# Tuning a nanobody against a Toxocara canis KH domain-containing protein

A leucine on one of the target's helices offers both a greasy side chain to pack against and a backbone to hydrogen-bond with, and the starting nanobody uses both. The target is a KH domain-containing protein from Toxocara canis, and the sequence may cover just one domain. All structures and binding effects here come from computation rather than experiment.

Target: MSCTQVPDAIVGAVLGPKAKTLAEIQHLSGCKVEVHKRGAIAGQGNRLISLTGEADCIRNGRLMIEKVINDEQARRNQQAHHTRGSFL

Starting nanobody: QVQLQESGGGLVQPGGSLRLSCSASGSISSFLAMGWYRQALGKQRELVANIFSNGNTRYIDSVKGRFTISRDNAKNMVYLQMNSLKPEDTAVYFCNAYRRVSSPPFPFGDYWGQGTQVTVSS

A model of the two together, with the target as the first chain:
């Protein structure tokens, strides 16, 4: 089992619409992925994500989750930069 | 748009070997994963093996040690070496490619070949 934390504001990208992104991550990686409820980590604005399965499957699952998070962060940074320049 | 085309299927005896090839009409280096699925008559399509962009491979338990997936980015090819074939490996084998994990807007879906028949029979 492996765990990681994701800012609460970004965790929706890992789930995707109707949890479809999460389903794709589990299918392609072969590991179970659980996004825990708020409060599983005391005093933090982060969500706990746990990955369960064989080591190779967990490695692939982590790669996919990291890709989703990085793409979402990059998209928000580009949008925020463009919006800030327009509405300051 | 990427087109995938499988080849190398056929009839073999139990214990025999086949090498399946999947040719892509474009660069495969941009895909997150490529793989092989199979569908036996009257059964649901199932994953056999996949290979991720970082080189990691995964196999279903029934083919571990017998099948090997590989890719050649320069030739835009993915291969499935199938050794020690058994009658239960009889199926149509499909090449599949996956560009990226879904994100809004939803990315274009999986790419699939038309399939190649593998028959293992005495």
């Amino acid at each position: 089992m492996s765990c990681t934390q994701v800012p609460d504001a970004i965790v929706g990208a890992v789930l995707g619409p109707k949890a479809k992104t999460l389903a794709e991550i589990q299918h392609l990686s072969g590991c179970k992925v659980e996004v825990h409820k708020r409060g599983a980590i005391a005093g933090q604005g982060n969500r706990l994500i746990s990955l369960t399965g064989e080591a190779d499957c967990i490695r692939n699952g982590r790669l996919m989750i990291e890709k989703v998070i990085n793409d979402e962060q990059a998209r928000r940074n580009q949008q925020a930069h463009h919006t800030r320049g327009s509405f300051l | 748009q990427v087109q995938l085309q499988e080849s190398g299927g056929g009839l073999v005896q139990p214990g025999g070997s086949l090498r399946l090839s999947c040719s892509a009409s474009g660069s495969i280096s941009s895909f997150l994963a490529m793989g092989w699925y199979r569908q036996a008559l009257g059964k649901q399509r199932e994953l056999v093996a996949n290979i991720f962009s970082n080189g990691n491979t995964r196999y279903i338990d029934s083919v571990k040690g017998r099948f090997t997936i590989s890719r050649d980015n320069a030739k835009n090819m993915v291969y499935l070496q199938m050794n020690s074939l058994k009658p239960e490996d009889t199926a149509v084998y499909f090449c599949n490619a996956y560009r990226r994990v879904s994100s809004p807007p939803f990315p274009f879906g999986d790419y699939w070949g038309q399939g190649t028949q593998v028959t293992v029979s005495s």

Numbering runs sequentially along each chain, with no antibody scheme, making that leucine L28. Each variant applies swaps to the working design, the best nanobody so far, and is compared with it.

## 1. F52->Q

F52->Q is predicted to be very harmful. In CDR2, phenylalanine packs against the target's L28, N60, L63 and M64, whereas the glutamine variant has no reliable pose. A polar amide is probably a poor substitute for a ring on this largely hydrophobic patch.

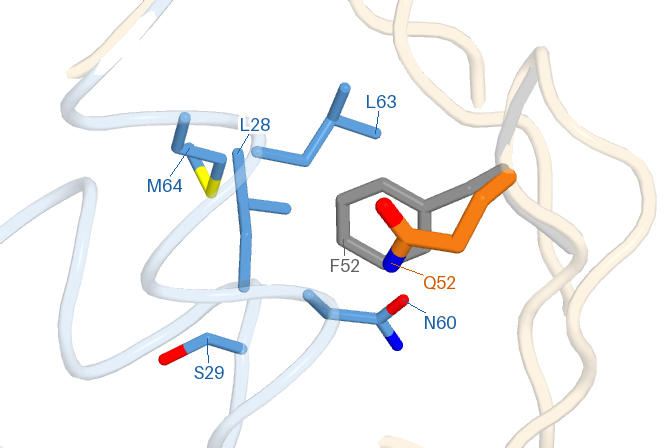
F52->Q overlaid on the earlier pose near target L28, N60, L63 and M64, with the old side chain gray, the new one orange and target residues blue. Throughout, dashed lines are the polar contacts of just the one model drawn; the discussion ignores those that don't recur across predictions.

## 2. L32->V and Y98->W

Together, L32->V and Y98->W are predicted to be very helpful. In CDR1, valine keeps leucine's contact with target M64 and adds K67. In CDR3, tyrosine rests on target E24 and L28; tryptophan keeps those, reaches I25, M64 and V68, and hydrogen-bonds to E24. Its broad ring and NH donor plausibly suit a greasy surface edged by an acid.

The pose also shifts: binder R100 gains a salt bridge to target E72, while binder Y37 loses its hydrogen bond to H27. Neither swap can take sole credit, and both enter the working design.

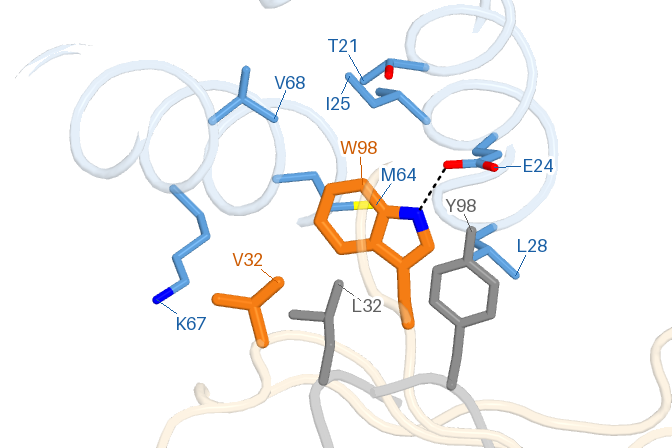
L32->V and Y98->W beside target E24, I25, L28, M64, K67 and V68.

## 3. N56->Y and W98->Q

Combining N56->Y with W98->Q is predicted to do serious harm. The swaps remove a CDR2 asparagine that hydrogen-bonds to target N60, along with the tryptophan's broad packing surface. No dependable pose emerges, and this pair alone cannot show which loss matters.

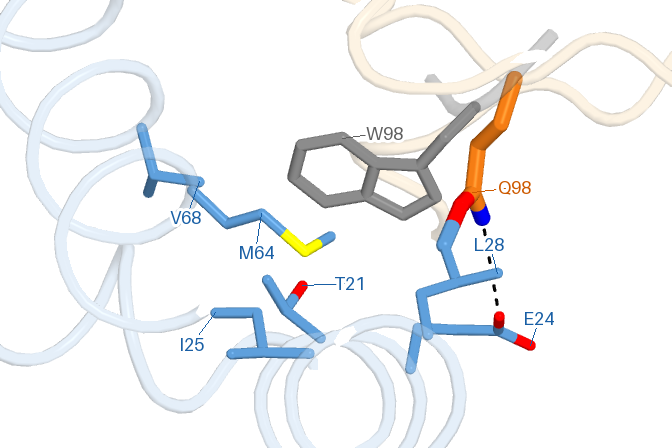
W98->Q near target E24, I25, L28, M64 and V68.

## 4. F52->Y and P104->I

F52->Y with P104->I is predicted to be strongly harmful. Binder F52 now packs on target N60 and M64, while P104 in CDR3 has no steady contact. The variant's placement is uncertain. The added hydroxyl may fit poorly, or losing proline may loosen the loop.

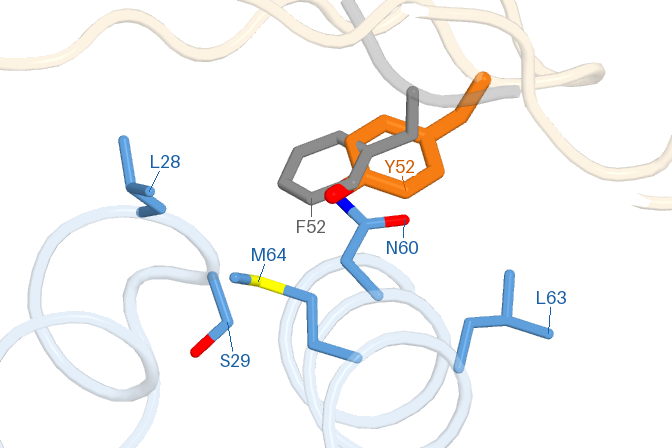
F52->Y near target L28, N60, L63 and M64.

## 5. W98->Q

On its own, W98->Q is predicted to be very harmful, so it could account for variant 3. No trustworthy pose remains. Glutamine could in principle still donate a hydrogen bond to target E24, which suggests that the ring's coverage of I25, L28, M64 and V68 is what it cannot replace.

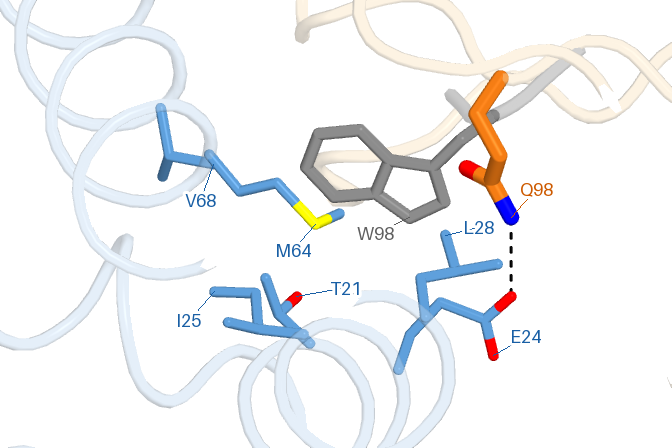
W98->Q beside target E24, I25, L28, M64 and V68.

## 6. N54->H and R58->A

For N54->H with R58->A, the prediction is substantial harm. In CDR2, N54 leans on target L63, and R58 packs on S29 and hydrogen-bonds to the backbone of L28 and S29. Alanine's side chain cannot make such bonds, but with two swaps and no settled pose, the cause stays open.

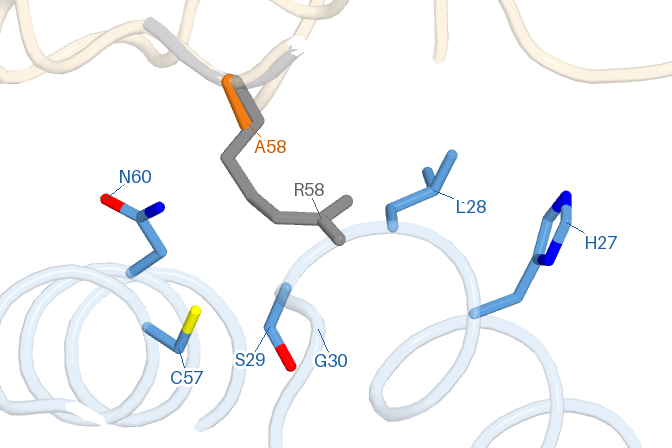
R58->A overlaid on the earlier pose near target H27, L28, S29 and G30.

## 7. V101->G

V101->G is predicted to be helpful. This CDR3 valine packs on target P17 and K20, whereas glycine only grazes T21. Elsewhere, binder N56 gains packing and a backbone hydrogen bond with target D56, and binder R58 bonds to the backbone of H27, though W98 stops packing on E24. Glycine's flexibility may let the rest of the interface seat better. The swap joins the working design.

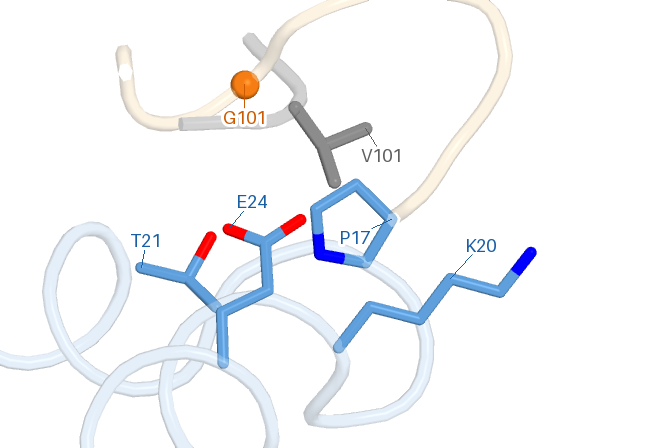
V101->G near target P17, K20, T21 and E24.

## 8. P107->S

P107->S is predicted to be harmless, leaving things about level. Neither proline nor serine at this CDR3 position touches the target consistently, which probably explains the indifference. The working design keeps proline.

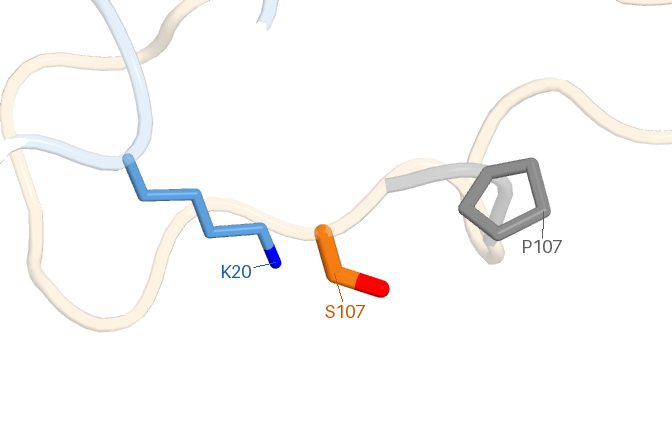
P107->S near target K20, with the old binder overlaid on the new pose.

## 9. R58->K and R100->V

Pairing R58->K with R100->V is predicted to be highly harmful. Binder R58 hydrogen-bonds to the target backbone at H27, L28 and S29. R100, in CDR3, packs on target T21 and forms a salt bridge with E72, despite the like charge of R75 nearby. Valine cannot form that bridge, but the variant has no credible pose and either swap could be responsible.

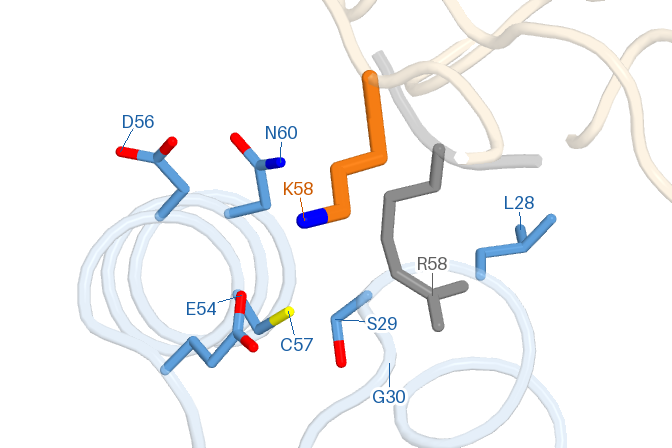
R58->K near target L28, S29, G30 and C57.

## 10. R58->I

R58->I is predicted to cause major harm, and the complex cannot be placed with confidence. Isoleucine offers nonpolar bulk but no side-chain donors, so it probably leaves the target backbone from H27 to S29 without a partner.

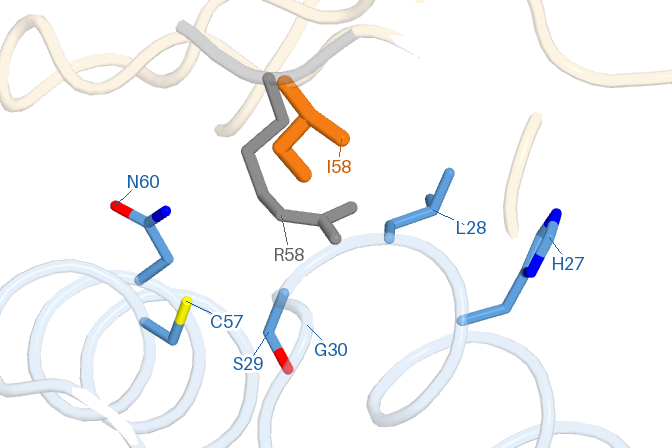
R58->I overlaid on the earlier pose near target H27, L28, S29 and G30.

## 11. R58->K

R58->K alone is predicted to be very harmful. Lysine packs on target C57 and makes none of arginine's backbone hydrogen bonds. The binder also loses its R100 salt bridge to E72 and its L47 packing on L28, although Y37 regains its bond to H27. Positive charge seems insufficient here: arginine's flat guanidinium group can donate to several carbonyls at once.

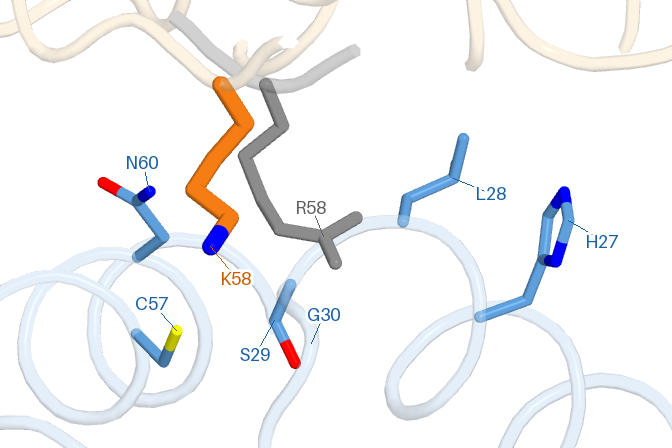
R58->K beside target H27, L28, S29, G30 and C57.

## 12. R100->K

A strongly harmful effect is predicted for R100->K. Lysine keeps the contact with target T21 and the salt bridge to E72, and adds V68, so the local contacts do not explain the result. Changes elsewhere may contribute: as in variant 11, binder L47 leaves target L28, and binder D110 comes close to the similarly charged E24.

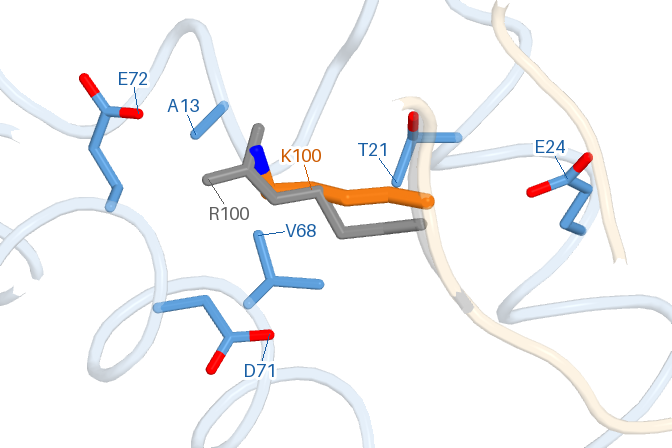
R100->K near target T21, V68 and E72.

## 13. F52->W

F52->W is predicted to be severely harmful. Phenylalanine sits against target N60 and M64, but tryptophan yields no convincing pose. Being aromatic is apparently not enough, and the larger ring may not fit the space.

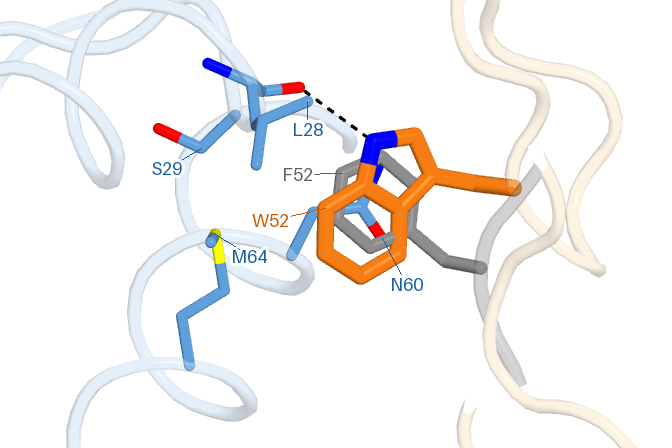
F52->W near target L28, S29, N60 and M64.

## 14. A33->T

The CDR1 swap A33->T is predicted to help. Alanine has no steady target contact, while threonine brushes L28 and M64. Neighboring binder V32 gains packing on target L63, and binder R58 loses its bond to the L28 backbone. The slightly larger side chain may fill a gap at the hydrophobic patch, though such light contact explains little. The working design takes on T33.

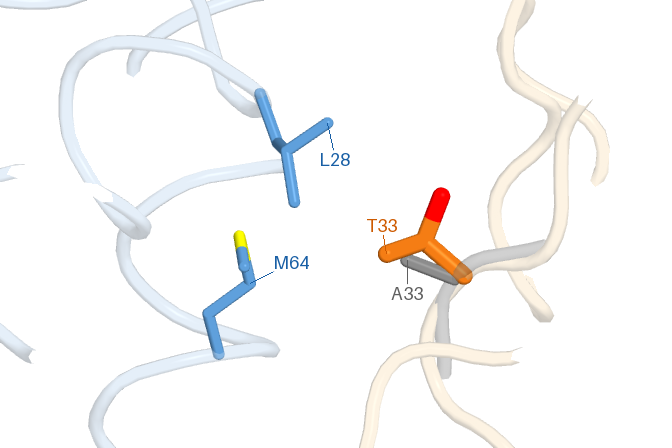
A33->T beside target L28 and M64.

## 15. N50->V and P104->Y

N50->V together with P104->Y is predicted to be very harmful. In CDR2, N50 packs on target L28 and hydrogen-bonds to its backbone, which valine's side chain cannot do. Binder P104 only skims target R75. With no reliable pose, the lost bond and the altered loop both remain possible causes.

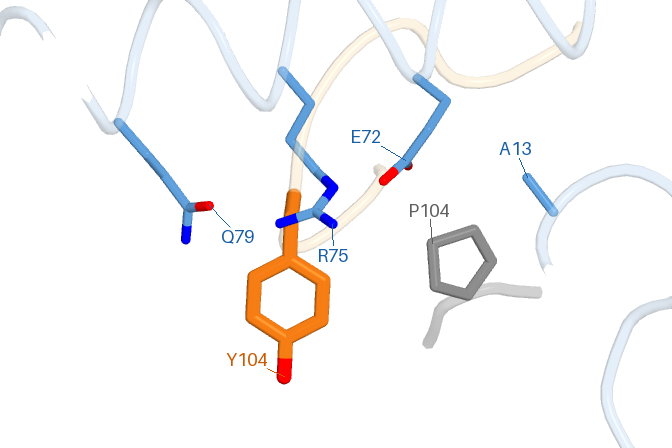
P104->Y overlaid on the earlier pose near target E72, R75 and Q79.

## 16. F52->M and P104->E

Considerable harm is predicted for F52->M with P104->E. Binder F52 now packs on target L28, S29, N60 and M64, and methionine is hydrophobic but lacks its rigid, flat shape. Glutamate could in principle pair with target R75, which P104 just reaches, but no firm pose supports this. The two effects cannot be separated.

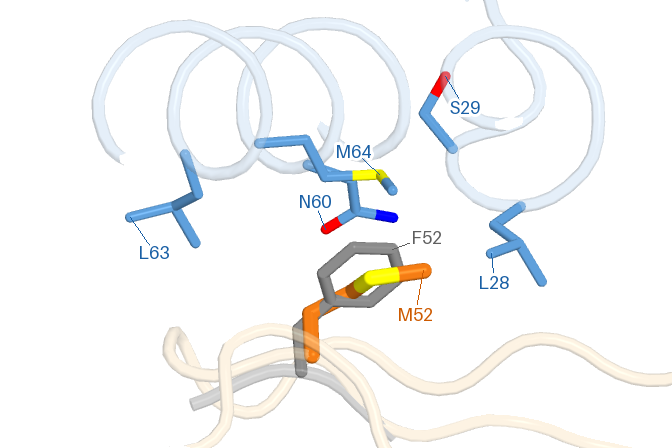
F52->M overlaid on the earlier pose near target L28, S29, N60 and M64.

## The resulting design

Variant 14 is the best overall, carrying L32->V, A33->T, Y98->W and V101->G. It has a confidently modelled interface and is predicted to be a large improvement on the start.

Final nanobody: QVQLQESGGGLVQPGGSLRLSCSASGSISSFVTMGWYRQALGKQRELVANIFSNGNTRYIDSVKGRFTISRDNAKNMVYLQMNSLKPEDTAVYFCNAWRRGSSPPFPFGDYWGQGTQVTVSS

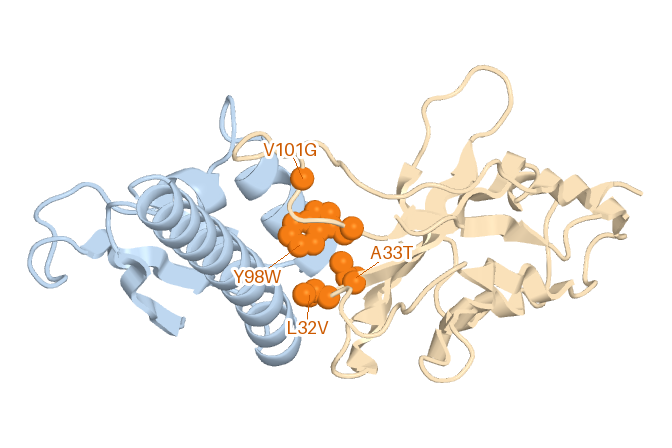
The whole final complex, with the target pale blue, the binder pale orange and side chains that differ from the start as orange spheres.

## What this target wants

The predictions favor close coverage of the target's hydrophobic patch at L28, L63, M64 and V68. On the binder, that means phenylalanine at 52 and tryptophan at 98, which also hydrogen-bonds to target E24. Binder V32, L47 and N54 add packing around them, and threonine at 33 and glycine at 101 are favored despite little direct contact.

At the polar rim, the predictions favor binder R58 against the target backbone at H27 and S29, and R100 beside target E72. Binder N50 and N56 hydrogen-bond to the target's L28 backbone and N60, though neither is tested alone.

The swaps to avoid, by these predictions, are glutamine or tryptophan at 52, glutamine at 98, isoleucine at 58, and lysine for either arginine. Every replacement of P104 fares badly, but always alongside another swap, so its role is unresolved. At 52, 58 and 100, matching the chemical class does not appear to be enough: shape and hydrogen-bond geometry seem to count as well.